Tuning a minibinder against ATP synthase subunit delta

The target was ATP synthase subunit delta from Planctomycetota.

Target sequence: MNEKTLAKRYAAALLKATDAEGSTEETEQLLLSLKQSYLTQKEFRGLLAQPRVPRKLKKELLHKVFDGRARKSFTDFLDLLIDKNRQDILPDIADMFDTLADASKGLVRVLVKSWRPLSAAQQSGLQAKLESVAGKKVTIETQVDPALKGGLLVLFGDTVIDGTVAHRLKAIGERFRELQKI

Starting minibinder: PPHLEGLSRPEQPRTLIRERVRERAAELRERGIDVDDPNSGPFYYEPPIDDGPENNVEALYARYRQ

In silico complex, binder last:
Amino acid sequence: MNEKTLAKRYAAALLKATDAEGSTEETEQLLLSLKQSYLTQKEFRGLLAQPRVPRKLKKELLHKVFDGRARKSFTDFLDLLIDKNRQDILPDIADMFDTLADASKGLVRVLVKSWRPLSAAQQSGLQAKLESVAGKKVTIETQVDPALKGGLLVLFGDTVIDGTVAHRLKAIGERFRELQKI
Amino acid sequence: PPHLEGLSRPEQPRTLIRERVRERAAELRERGIDVDDPNSGPFYYEPPIDDGPENNVEALYARYRQ
């Protein structure tokens, strides 16, 4: 069994749900608490692993802890882990969730092609505008393409936007929000 | 400050876990189940629910987008 692949699958699905709810930071903290308890509290590990304890009792324990402290999406996640007998990968899920959440908050990569090199001021201004439209930090990669003959080509994933920066930044923002629905 | 409040929240669930686990372990011990011994107590077995296209983590959260 590839526990890292399974942990990534679970963490990615949870992250998508928590991003939609706006609860990702809250969930990071809850997963940290759960990981630390799992690694440091032998009786907690033992109880969760104990085959003679019905799943209902394991779930009730976790619900008593998280009642009023977590969203239903989180307690439903824990219920699923108990049902699948996968609670033993909780530390891996917590680690992967933090990694994926950091990447999600990280840099949006945008390729900008221009017919002449951008000055440092031009690049800083472009980055500020793209970050304003995207609502995220942006990493600009630049390429010079003399065939463009006086314009900017902005590549956002596999989407191409051609024209002046002001008009195309609004379009980029709309496309960026559309792409994040995946 | 909200940052300091965030730092205190992880400690509360850890304390609650420790307390609820101690209580549940004591209750189980009265029933002859030692949480540290997988063979203790009356025989009982619940097989895990296998993955399928409608009962996996993706399916769980697909219902949330309703």

The structures and effects described here are a structural model's predictions, plausible but never checked by experiment.

Trial 1 made P48->W + Y61->G in the starting binder and was expected to reduce affinity sharply. Y61, on the binder's second helix, had rested against target A13, L14, A17 and F77 and hydrogen bonded to the backbone of S73. Glycine only grazed that surface, and the loop's new W48 found no stable partner. Losing the ring from a hydrophobic patch was probably the main cost.

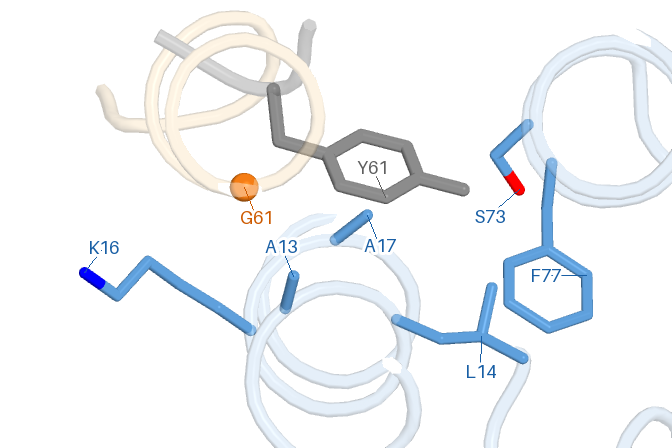
Y61->G beside target A13, L14, A17, S73 and F77, with the old side chain gray, the new one orange and target residues blue. These views use one predicted model apiece and draw its polar contacts as dashes; some don't hold up in repeat predictions, and the text doesn't count them.

Trial 2 tried V35->W + P42->Q in the binder's long loop, with a large reduction in affinity expected. Tryptophan kept valine's contacts with target E43, G46 and L47 and added Q50 and V53, but binder neighbors I33 and D34 let go of Q50. Position 42 also lost its backbone hydrogen bond to target R52. The bulky ring may have gained ground by displacing its neighbors.

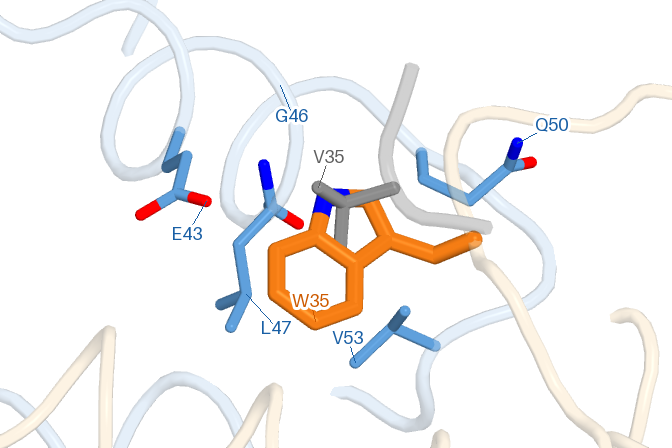
V35->W with target E43, G46, L47, Q50 and V53.

In trial 3, R18->N + Y64->K was expected to reduce affinity. On the binder's first helix, R18 had touched target Q41 and made a backbone hydrogen bond to it, whereas asparagine hardly reached it. On the second helix, lysine replaced none of Y64's hydrogen bonds to target D76 and the backbone of K72 and S73.

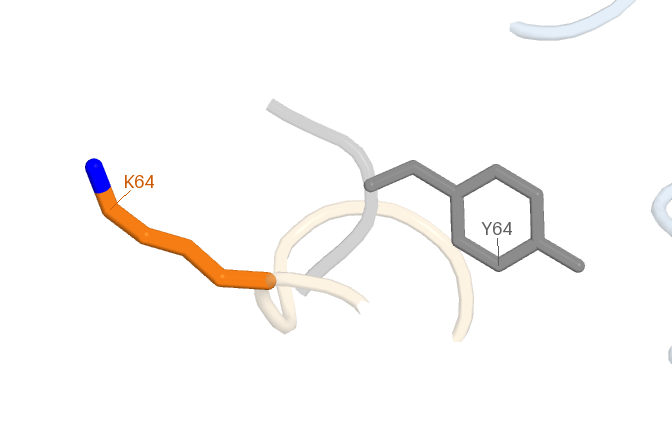
Y64->K, with the old binder laid onto the new pose.

Trial 4, P13->Q + L16->W + R65->Y, left expected affinity about the same. Binder Q13 stayed against target S33, and W16 kept leucine's contacts with target V65 and R69 while adding a hydrogen bond to the V65 backbone. Replacing binder R65 removed a positive charge near target K16. Backbone hydrogen bonds lost elsewhere may have offset these gains.

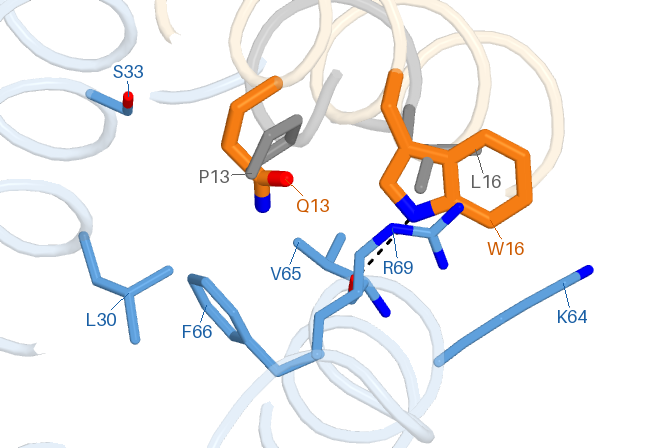
P13->Q + L16->W near target S33, V65 and R69.

Trial 5 introduced S40->T + N55->F, which was expected to reduce affinity greatly. Binder S40 had only brushed the target, but N55 had hydrogen bonded to target K84 through both backbone and side chain. Phenylalanine's side chain cannot make such a bond, although the variant could not be placed reliably enough to establish a cause. The starting design remained the current lead.

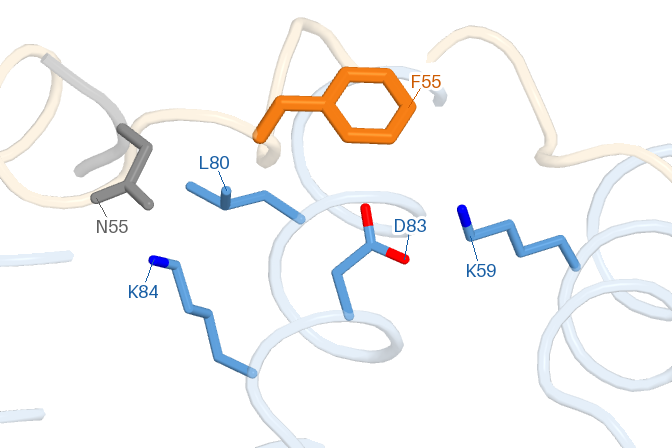
N55->F laid onto the earlier design's pose, with target K59, L80, D83 and K84.

Trial 6 paired R14->M + D36->L and was expected to enhance affinity. Methionine gave up arginine's hydrogen bond to target Q36 but still lay against S33 and Q36. In the binder's loop, D36 had scarcely met target K42, while leucine settled against both K42 and E43. Trading a negative charge near a glutamate for nonpolar contact plausibly helped, though neither change was tested alone. Both were carried forward in the current lead.

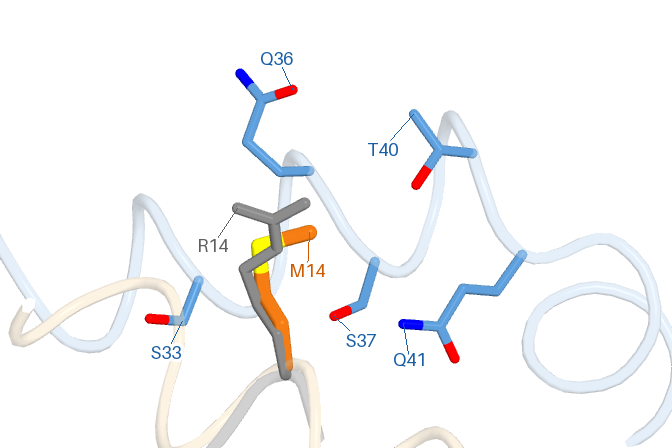
R14->M with target S33, Q36, S37, T40 and Q41.

With P13->V + D37->N + P53->D, trial 7 was expected to enhance affinity over the current lead. Valine kept proline's contact with target S33 and also reached F66, a suitable partner for a hydrophobic side chain. Binder N37 retained the backbone hydrogen bond to target Q50, and position 53 still had no lasting contact, though nearby binder E54 now engaged target L6 and R9. The credit could not be divided, and all three changes joined the current lead.

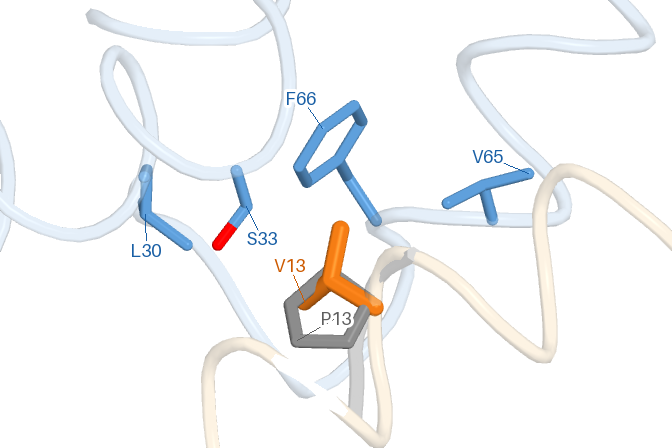
P13->V with target L30, S33, V65 and F66.

Trial 8, V21->L + I49->Y, was expected to reduce affinity. Leucine stayed against target E43 and F44 but exchanged L61 for L47, and binder M14 and R18 lost their backbone hydrogen bonds to target Q41. The longer side chain may have nudged the first helix. In the loop, tyrosine kept isoleucine's contacts with target R55 and D83 but lost the backbone hydrogen bond to K84.

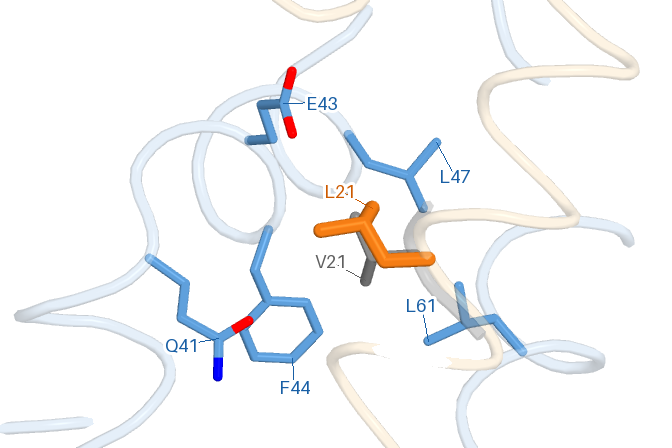
V21->L among target Q41, E43, F44, L47 and L61.

Trial 9 combined E46->L + D51->S + Q66->M, and a steep reduction in affinity was expected. Binder E46 and D51 had formed salt bridges with target R55 and K84, respectively, while Q66 had been marginal. The variant had no trustworthy modelled position, so the loss of those charge pairs is only a likely explanation.

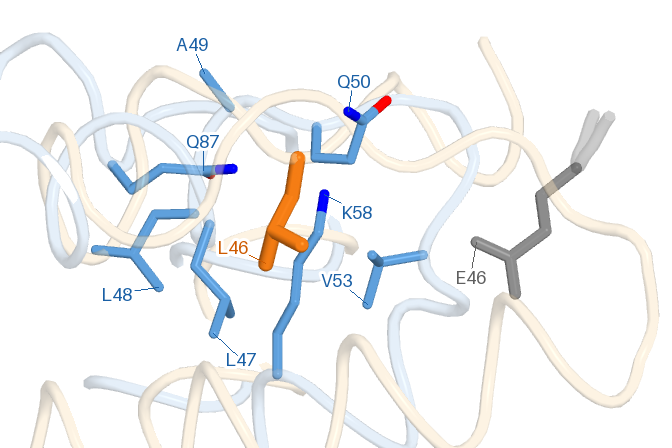
E46->L laid onto the earlier design's pose, near target L47, Q50, V53 and K58.

In trial 10, L28->F + Y61->I was expected to reduce affinity substantially. Phenylalanine extended leucine's contact with target V53 to P54 and L57. Isoleucine, however, held only target A13 and F77, giving up L14, A17, D76, L80 and the hydrogen bond to S73. Together with trial 1, this suggested that the site favors tyrosine's reach and hydroxyl group.

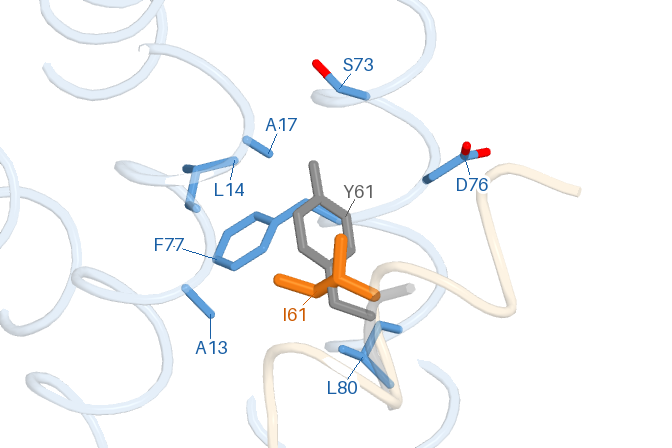
Y61->I with target A13, L14, A17, S73, D76, F77 and L80.

Trial 11 made V13->I + A25->V + F43->Y, with no clear effect on expected affinity. Isoleucine added target L30 and R69 to valine's contacts, and binder V25 met target E43 more fully than alanine had. Binder Y43, like phenylalanine, only skimmed target R52. The added contact brought no evident net benefit, and the current lead stayed.

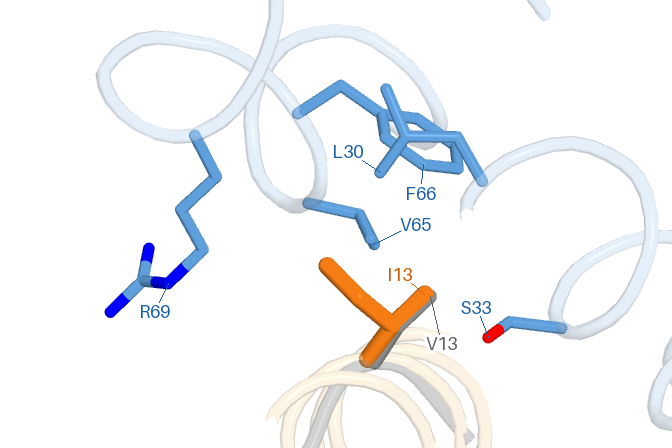
V13->I with target L30, S33, V65, F66 and R69.

Trial 12 tested E46->M + Y64->W, a pair expected to reduce affinity severely. Uncharged methionine lost the salt bridge to target R55, keeping just a backbone hydrogen bond. Tryptophan left target D79 and D83, where Y64 sat in the current lead, for the patch used by binder Y61, which lost touch with target L14. The missing charge, competition between the rings, or both could have been responsible.

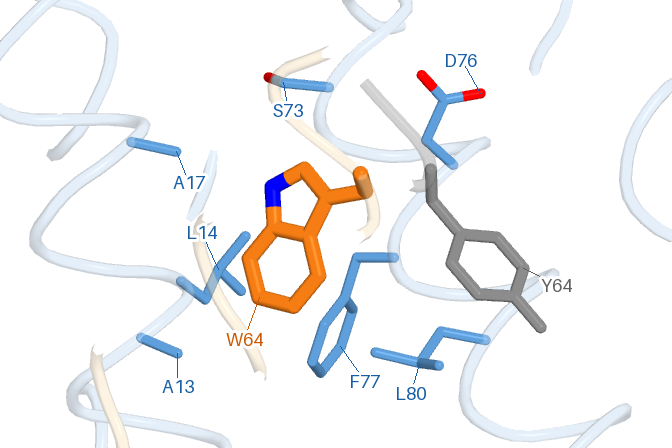
Y64->W with target A13, L14, A17, D76, F77 and L80.

For trial 13, I49->V + Y64->R, affinity was expected to hold roughly steady. The smaller valine kept target D83 but lost R55 and the backbone hydrogen bond to K84. Arginine stayed against target D79 and L80 and replaced tyrosine's hydrogen bond to D83 with a salt bridge, a gain perhaps tempered by the nearby positive charge of target K59. Neither change was kept.

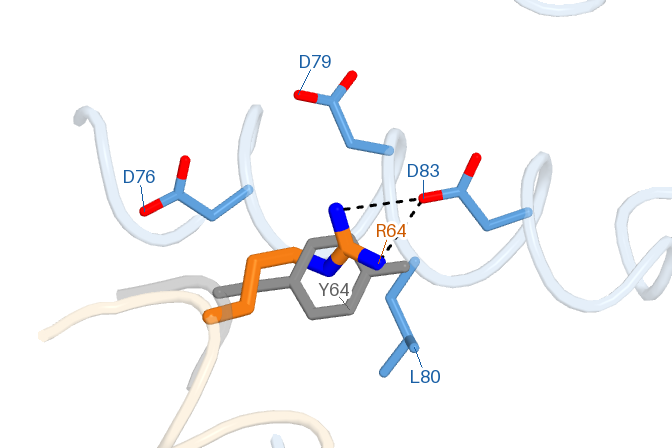
Y64->R with target D76, D79, L80 and D83.

Trial 14, V13->I + R24->M + Y64->R, was expected to leave affinity essentially unchanged. Binder I13 again reached target L30 and R69, and binder R64 again paired with target D83. Methionine lost R24's hydrogen bond to the backbone of target L57 but lay against L47, L57 and L61, suggesting that a long nonpolar chain can do much of arginine's work there. The current lead stood.

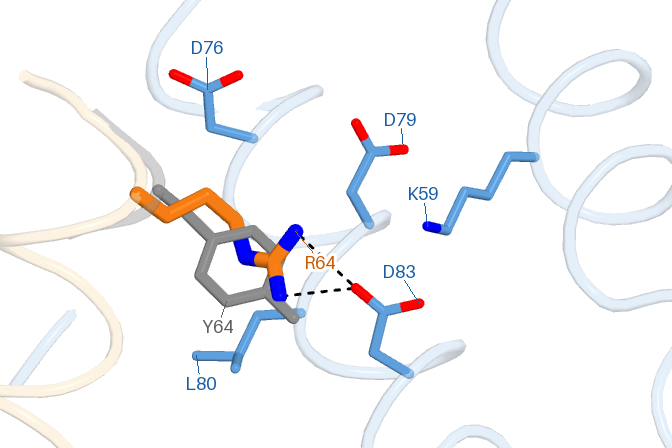
Y64->R beside target K59, D76, D79, L80 and D83.

Trial 15 brought together V13->I + F43->Y + Y64->R and made little difference to expected affinity. Binder I13 spread onto target L30, V65 and R69, binder Y43 now leaned on target R52, and binder R64 formed its salt bridge with target D83, still close to K59. The contacts did not explain why these additions yielded so little, and none was carried forward.

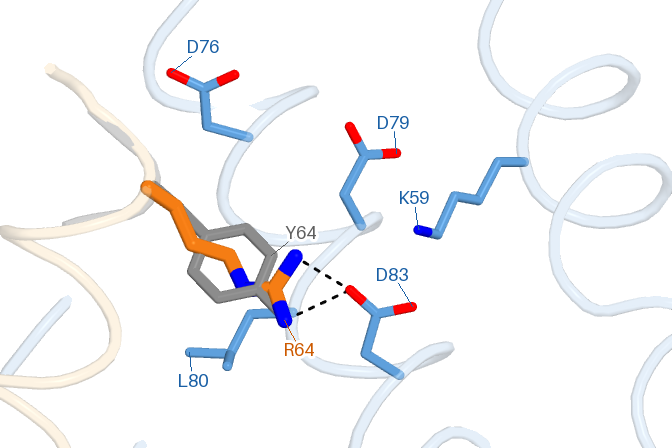
Y64->R near target K59, D76, D79, L80 and D83.

The best design overall came from trial 7. It carried P13->V + R14->M + D36->L + D37->N + P53->D, which together were expected to enhance affinity greatly over the start.

Final minibinder: PPHLEGLSRPEQVMTLIRERVRERAAELRERGIDVLNPNSGPFYYEPPIDDGDENNVEALYARYRQ

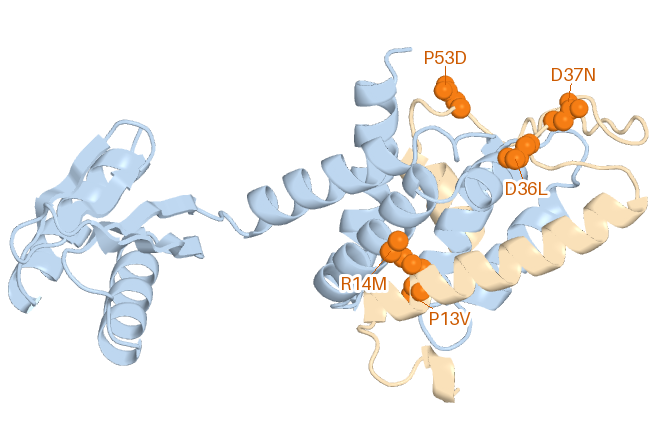
The final complex, with the target pale blue, the binder pale orange and side chains that differ from the start shown as orange spheres.

The predictions favor a binder that holds this target with both helices and the loop between them. On the first helix, that means modest hydrophobic side chains: V13 against target F66, and I17 and V21 around target F44. Binder M14 and loop residues L36, N37 and D53 belong to the favored combinations, though their separate contributions are unknown. The loop does best with acidic side chains at 46 and 51 facing target R55 and K84, a polar N55, and intact backbone hydrogen bonds to target Q50 and R52.

On the binder's second helix, the predictions favor tyrosine at 61, covering the patch around target A13, L14 and F77, and either tyrosine or arginine at 64, beside target D83. The warnings all come from combined changes, but they point away from shrinking binder Y61, neutralizing E46, putting lysine or tryptophan at 64, or adding bulk at 21, 35 or 55. Across these trials, new contacts seemed to count for little when established ones were lost.